# Side-chain swaps in a minibinder against TetR

The surface this binder covers is a mostly helical patch of the regulatory protein TetR from Mycobacteriales, where small and nonpolar residues lie among charged and polar ones. The binder is a 64-residue miniprotein, and each variant made a single swap in the best design so far.

Target sequence: MGRRPGFDAAQVIAVSRNLFWSRGFDAVSVSDVEAATGLSRSSLYHAFGSMRGLFDAAVNDYLDNVVRPRLSALRGDDVDGDALPDYLRGLSAAIEHLERSDAPTGCLLIGTASGTLATDDTIRRVIADYHAELLAAITRGVRARYPSDTDPEVSARATAITGAVVAAMTLARVDSAAAVDLVDVTLATLR

Starting binder sequence: MDKLKVVLQLKSVKEFLDFLVKNVPDPESEEFETLVYFFLFFFGNPDGKGYTPKEILKMFRELK

Predicted structure:
């Protein structure tokens, strides 16, 4: 027997992330991962231990390579007053135009909350931390755009916008037009 | 070619600007604007410096 060709673990994780993102953890089989990645079942279990282990790696990749880059303009010390409107325009464009592609839409983590992993303490903590990070980023954007607003006013607007963003990502898989409309209405409130 | 699919594969602002110069030469077009917001939404700058749409437009015009 010749040597098994090597594989790029980062690439395998990214492919698997998109599969879990599109279908949810419960609907993805080992055979689906074999087909998508080109790796044998034994290689996948050797590298990741289990489908759950692969999913945990995919969640970390999602946070690092999908979520945090998208929030980059809303993080740090000098958030521009246009950063939040620009983020919402990007989200609207993403929802509208990814419908025409094979790329996944919506939020991997929110989708996970609907399945068998919903009661998993580790997943619940990851989802709570994601929500806190999103809210903090949007709060920074609201503060930058409305620098004279009080802390309660900033908090109320940021909470409402964060809720709308989560709702739009949830709707994106089901009714992308409604998701786009929600984002655009939310954007229109930022004068 | 589906321009959205190409944009999802790009790895840097330089690659994105080169793509725009070659494929979307009218910066006043709706397509240009949509692709700029789309690109920045997905990629930002993972090195911690995010670009704004205005900065992208300025850089594009300097290449033309």
């Amino acid at each position: 027997m010749g040597r098994r060709p090597g594989f790029d673990a980062a690439q395998v994780i990214a492919v698997s992330r998109n599969l879990f993102w599109s279908r949810g953890f419960d609907a993805v089989s080992v055979s689906d991962v074999e087909a998508a990645t080109g790796l044998s079942r034994s290689s996948l279990y050797h590298a990741f231990g289990s489908m759950r282990g692969l999913f945990d790696a995919a969640v970390n990749d999602y946070l690092d390579n999908v979520v945090r880059p998208r929030l980059s303009a809303l993080r740090g010390d000098d958030v521009d007053g246009d950063a939040l409107p620009d983020y919402l325009r990007g989200l609207s464009a993403a929802i509208e135009h990814l419908e025409r592609s094979d790329a996944p839409t919506g939020c991997l983590l929110i989708g996970t909350a609907s399945g068998t992993l919903a009661t998993d303490d580790t997943i619940r903590r990851v989802i709570a931390d994601y929500h806190a990070e999103l809210l903090a980023a949007i709060t920074r954007g609201v503060r930058a755009r409305y620098p004279s607003d009080t802390d309660p006013e900033v908090s109320a607007r940021a909470t409402a916008i964060t809720g709308a963003v989560v709702a739009a990502m949830t709707l994106a898989r089901v009714d992308s037009a409604a998701a786009v409309d929600l984002v655009d209405v939310t954007l229109a409130t930022l004068r | 070619m589906d321009k959205l699919k190409v944009v999802l594969q790009l790895k840097s602002v330089k690659e994105f600007l080169d793509f725009l110069v070659k494929n979307v030469p009218d910066p006043e077009s709706e397509e240009f604007e949509t692709l700029v917001y789309f690109f920045l939404f997905f990629f930002g700058n993972p090195d911690g410096k995010g670009y704004t749409p205005k900065e992208i437009l300025k850089m594009f015009r300097e290449l033309k």

Nothing was measured at the bench: every structure and outcome here is a computed prediction.

## Asp2 to Gln

The first swap removed the negative charge of Asp2, in a loop at the binder's N-terminus. The starting design could not be placed reliably on TetR, so its contacts were unknown. The swap yielded a binder predicted to grip about as firmly as the start. Its placement remained uncertain, and Asp2 stayed.

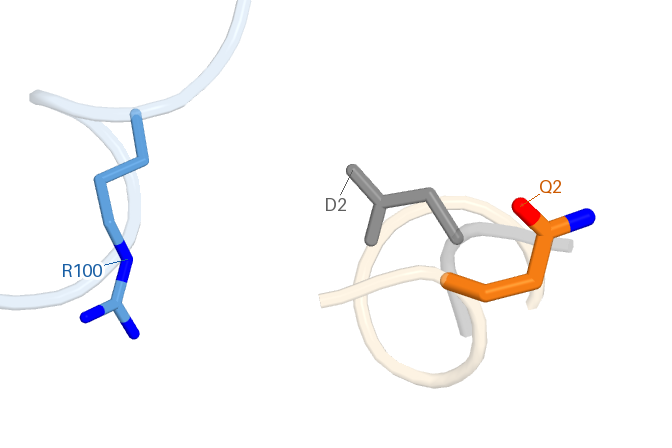
Binder Asp2 to Gln with target Arg100, showing the old side chain in gray, the new one in orange and the target in blue. Each close-up shows one of several predicted models, with close polar atoms joined by dashes; the text follows the consensus of the predictions, so the two can differ.

## Tyr37 to Asp

In the binder's third helix, Tyr37, whose partners were likewise unknown, became a short, acidic aspartate. Predicted affinity turned out lower. With no dependable pose for either design, contacts could not explain the drop, and the tyrosine was kept.

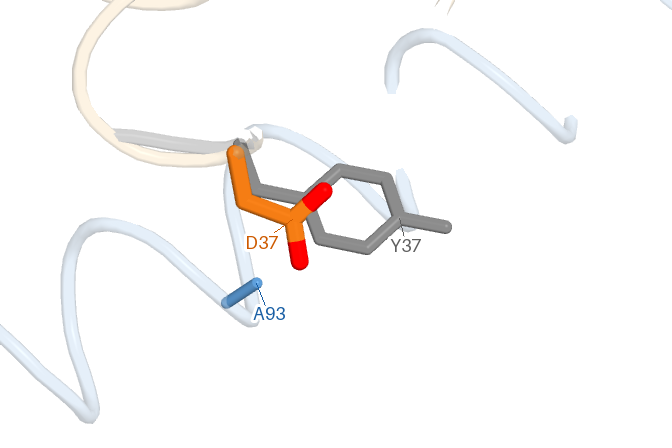
Binder Tyr37 to Asp with target Ala93, the old binder laid onto the new pose.

## Lys54 to Thr

Binder Lys54, in the fourth helix and without assignable contacts, was replaced by a small, neutral threonine. This variant was expected to be about as able to bind as the start. It too lacked a settled position and was set aside.

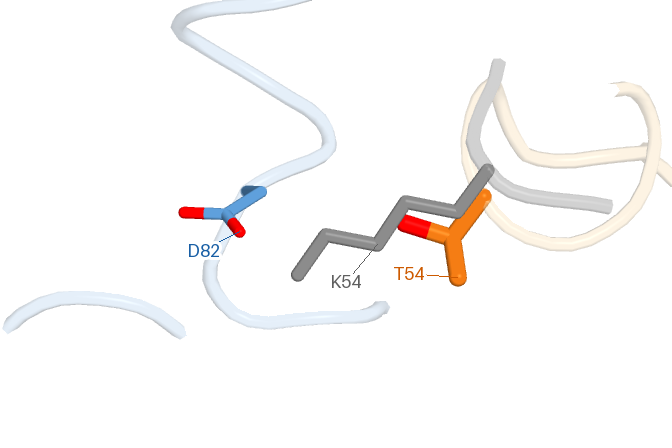
Binder Lys54 to Thr with target Asp82.

## Phe42 to Met

Binder Phe42, another third-helix residue with no known partners, gave way to methionine, which is also nonpolar but more flexible. The resulting binder was predicted to grip more firmly than the start.

The complex now had a credible pose, with Met42 resting against target Arg70. Methionine may fit well along the hydrocarbon part of arginine, although there was no earlier pose for comparison. This became the best design so far.

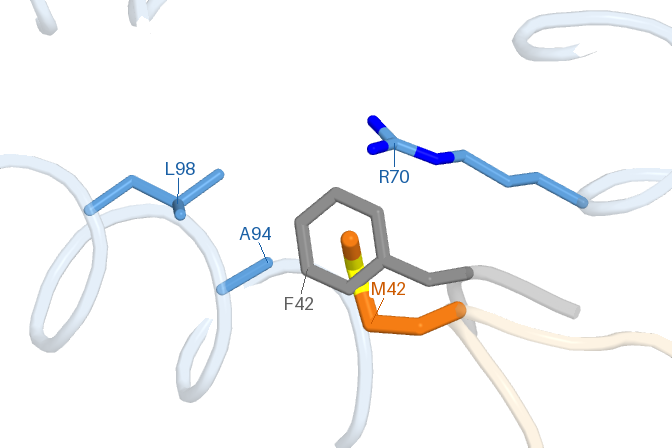
Binder Phe42 to Met with target Arg70, Ala94 and Leu98.

## Phe41 to Pro

The neighbouring binder residue, Phe41, was changed to proline. Its ring had nestled among target Arg70, Tyr87, Gly90, Leu91 and Ala94. Computed affinity came out far lower than for the Met42 design.

The variant could no longer be placed with confidence. Proline lacks both the aromatic ring and the backbone NH that a helix uses for hydrogen bonding, so packing and helix shape may both have suffered. Phe41 stayed.

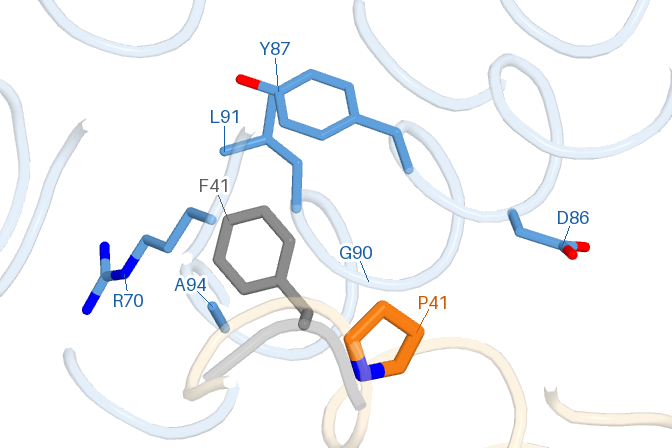
Binder Phe41 to Pro, laid onto the earlier design's pose, with target Arg70, Tyr87, Gly90, Leu91 and Ala94.

## Phe38 to Gln

One helical turn away, binder Phe38 lay over target Ala93 and Ala94, and was swapped for glutamine. The variant was predicted to be much less able to bind, and it had no reliable pose. Alanine side chains offer an amide no hydrogen-bond partner, which probably made glutamine a poor cover for them. The swap was dropped.

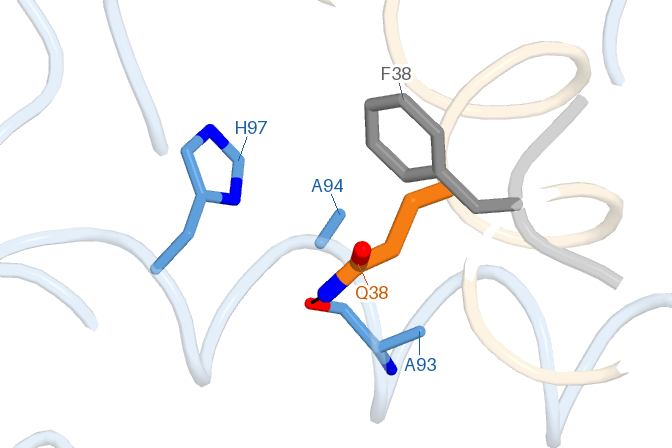
Binder Phe38 to Gln with target Ala93, Ala94 and His97.

## Phe38 to Asn

The same ring over target Ala93 and Ala94 was next exchanged for asparagine, one carbon shorter than glutamine. The modelled grip was far weaker than that of the best design so far. The pose again became uncertain, suggesting that a smaller amide was no substitute for a broad nonpolar face. Phe38 remained.

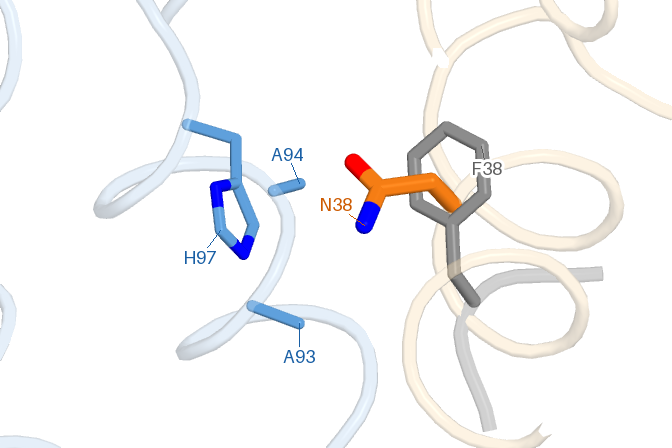
Binder Phe38 to Asn with target Ala93, Ala94 and His97.

## Phe38 to Lys

Lysine, a long hydrocarbon chain with a positive tip, then replaced binder Phe38 over the target's alanines. Predicted affinity fell steeply, and no trustworthy pose emerged. A thin, flexible chain probably covered the patch poorly while bringing an unpartnered charge close to it. The variant was discarded.

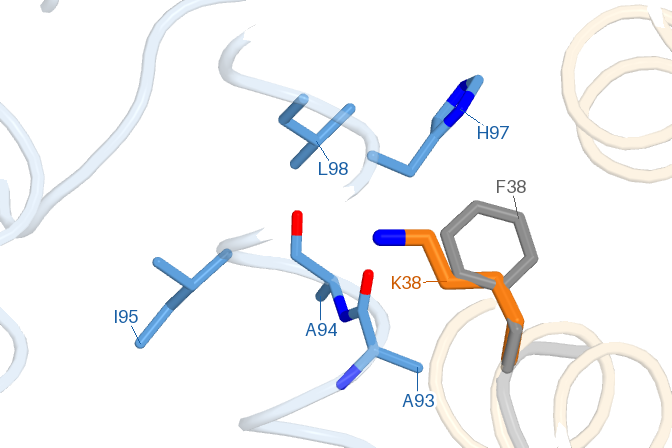
Binder Phe38 to Lys, laid onto the earlier design's pose, with target Ala93, Ala94, Ile95, His97 and Leu98.

## Lys5 to Glu

Binder Lys5, in the first helix, only grazed target Arg100, and a swap to glutamate reversed its charge. The variant was expected to bind about as well as the best design so far.

Glu5 also just brushed Arg100. Opposite charges can attract, but so marginal a contact probably counted for little. Lys5 was retained.

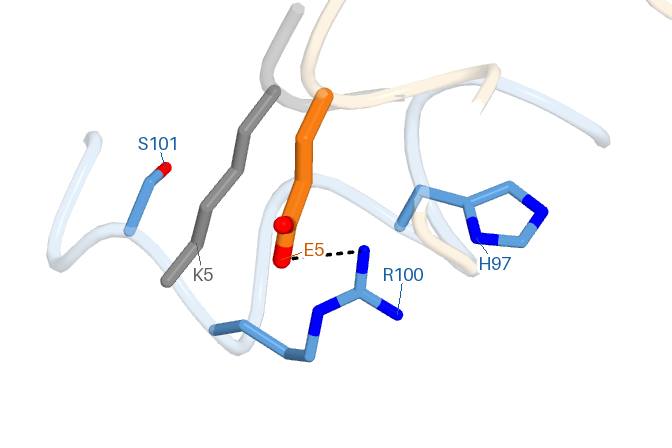
Binder Lys5 to Glu with target His97, Arg100 and Ser101.

## Phe41 to Glu

Glutamate next replaced binder Phe41, the ring seated against target Arg70, Tyr87, Gly90, Leu91 and Ala94. This gave a binder predicted to hold on far less firmly, with no dependable placement.

Although glutamate could in principle pair with Arg70, the rest of the site is largely nonpolar. Together with the proline result, this suggested that the ring's packing mattered, and Phe41 was kept.

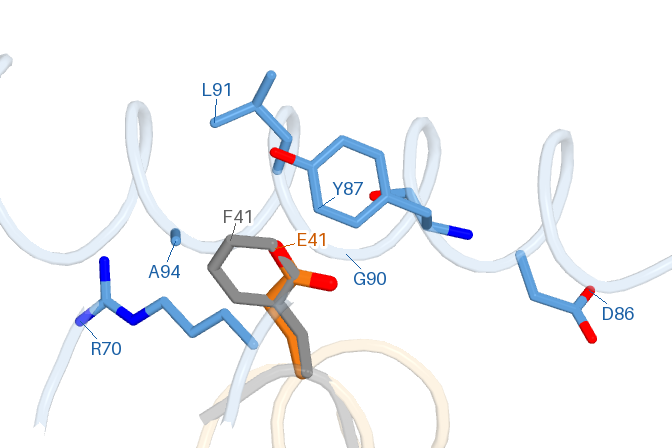
Binder Phe41 to Glu, laid onto the earlier design's pose, with target Arg70, Tyr87, Gly90, Leu91 and Ala94.

## Gly50 to Val

Binder Gly50, a loop residue that made no consistent contact with TetR, became valine. Computed affinity turned out far higher than for the Met42 design.

Val50 settled against target Ser72 and Ala73. Its branched, nonpolar side chain probably covered small residues that glycine could not reach, and it may also have stiffened the loop. The best design so far now carried Met42 and Val50.

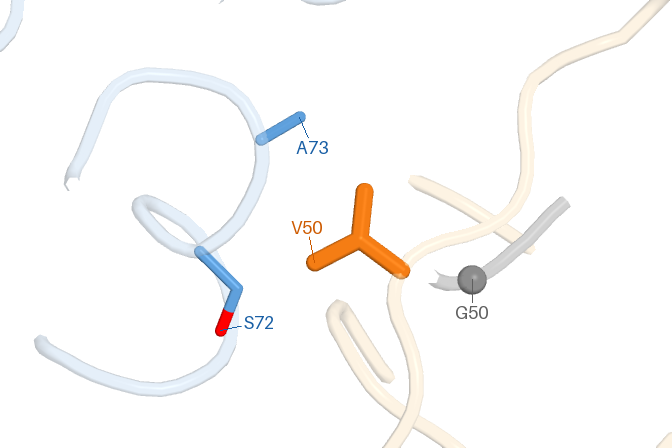
Binder Gly50 to Val with target Ser72 and Ala73.

## Phe38 to Arg

In this new background, binder Phe38 touched target Leu98 as well as Ala93 and Ala94, and it was changed to arginine. The swap was predicted to leave the binder far less able to bind, and the pose became unreliable. Arginine's tip is flat like a ring, but its charge probably made it another mismatch for this nonpolar patch. Phe38 stayed.

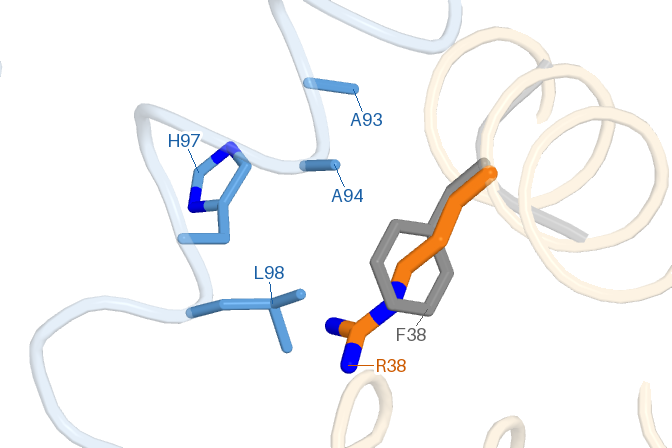
Binder Phe38 to Arg, laid onto the earlier design's pose, with target Ala93, Ala94, His97 and Leu98.

## Val50 to Ser

Binder Val50, resting on target Ser72 and Ala73, was exchanged for the smaller, polar serine. The predicted grip was much looser than that of the best design so far.

Ser50 merely skimmed those residues, and a new contact between binder Leu8 and target Leu98 did not compensate. Since both serine and glycine trailed valine, nonpolar bulk was the likely advantage here. Val50 was retained.

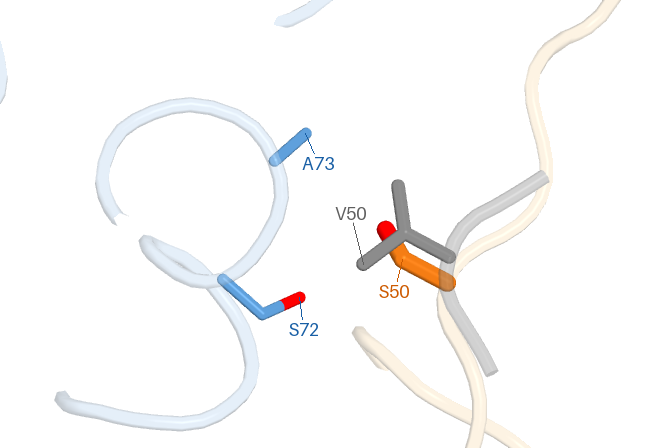
Binder Val50 to Ser with target Ser72 and Ala73.

## Tyr37 to Lys

Binder Tyr37, now seen lying against target Asp86 and Arg89, was swapped for lysine. Modelled affinity was far lower, and the binder lost its well-defined position.

With aspartate also unfavorable earlier, neither charge had replaced the ring successfully. A broad, neutral side chain may be better suited to lying across oppositely charged neighbours. Tyr37 remained.

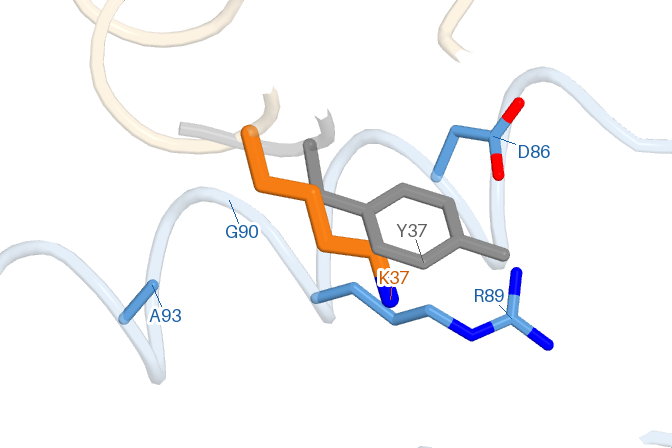
Binder Tyr37 to Lys with target Asp86, Arg89, Gly90 and Ala93.

## Met42 to Tyr

Binder Met42, by now touching target Arg70 and Leu98, became tyrosine. The variant was predicted to be about as able to bind as the best design so far, so Met42 stayed.

Tyr42 kept those partners and added a backbone hydrogen bond with Arg70. Elsewhere, binder Leu8 met target Leu98, and binder Asn45 met target Pro69, yet the extra contacts brought no clear gain. A ring was tolerated in this background, so size alone seemed unlikely to explain methionine's earlier advantage over phenylalanine.

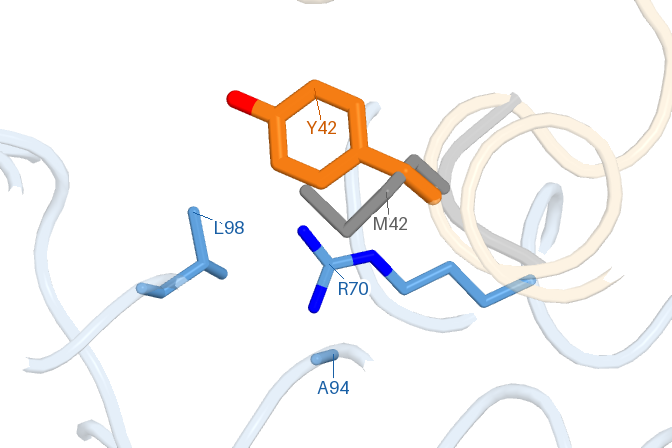
Binder Met42 to Tyr with target Arg70, Ala94 and Leu98.

## Leu4 to Tyr

In the binder's first helix, Leu4 leaned on target His97 and was replaced by tyrosine. The swap yielded a binder predicted to grip more firmly than the best design so far.

Tyr4 touched the same histidine, so no new partner explained the gain. Its flat ring may have matched the imidazole better than branched leucine did. Tyr4 was carried forward with Met42 and Val50.

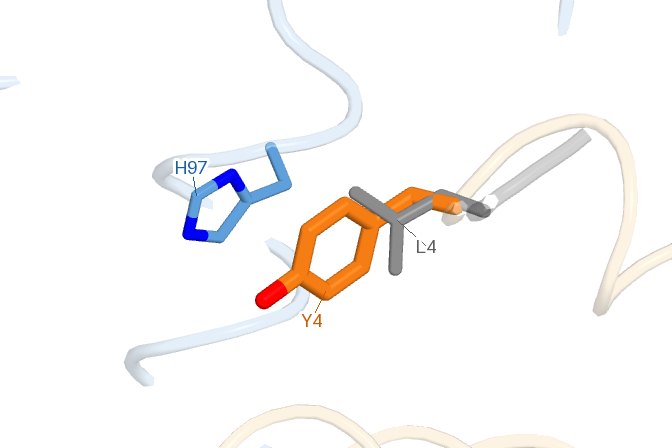
Binder Leu4 to Tyr with target His97.

## Tyr4 to Gln

Binder Tyr4, lying against target His97, was then changed to glutamine. Predicted affinity turned out lower.

Gln4 still touched His97 and even formed a hydrogen bond to it. Binder Phe38 traded its contact with target Leu98 for one with His97, while binder Asn45 reached target Ser72. A hydrogen bond that competes with water may have been worth less than ring packing, although the shift at Phe38 could also have contributed. Tyr4 was kept.

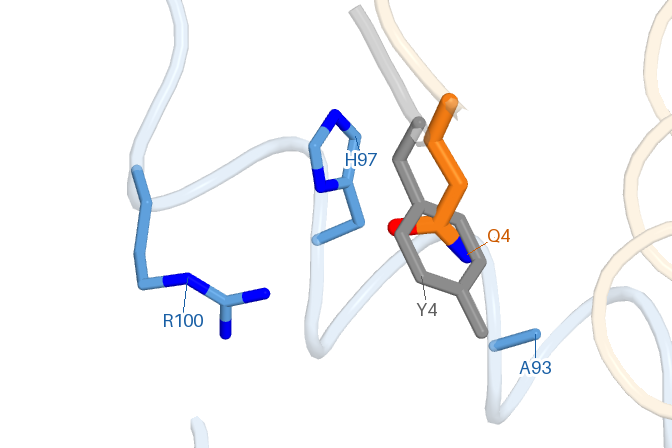
Binder Tyr4 to Gln with target Ala93, His97 and Arg100.

## The final design

The best design overall combined Leu4 to Tyr, Phe42 to Met and Gly50 to Val. It had a confidently modelled interface and was predicted to bind far better than the start.

Final binder sequence: MDKYKVVLQLKSVKEFLDFLVKNVPDPESEEFETLVYFFLFMFGNPDGKVYTPKEILKMFRELK

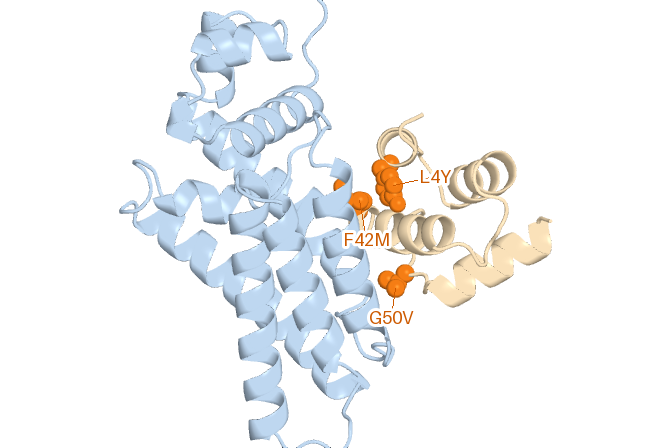
The whole final complex, with the target in pale blue, the binder in pale orange and the changed side chains Tyr4, Met42 and Val50 as orange spheres.

## What this target wants from a binder

The predictions favored aromatic residues along the binder's third helix: Phe41 against target Arg70, Tyr87, Gly90, Leu91 and Ala94, Phe38 over target Ala93, Ala94 and Leu98, and Tyr37 across target Asp86 and Arg89. Other large nonpolar residues were not tried at these positions. Beside them, binder position 42 did about equally well with methionine or tyrosine against target Arg70 and Leu98.

Around this core, the predictions favored a compact nonpolar side chain at binder position 50, facing target Ser72 and Ala73, and an aromatic one at position 4, facing target His97. Binder Lys5 and Pro53 touched target Ser101 and Asp86, respectively, in the final model, but an earlier charge reversal at Lys5 changed little and Pro53 was never varied.

The swaps to avoid, by these predictions, were charged residues at binder positions 37, 38 and 41, amides at 38, proline at 41, glycine or serine at 50, and glutamine at 4. Across this surface, close nonpolar and aromatic packing appeared to count for more than added charges or hydrogen bonds.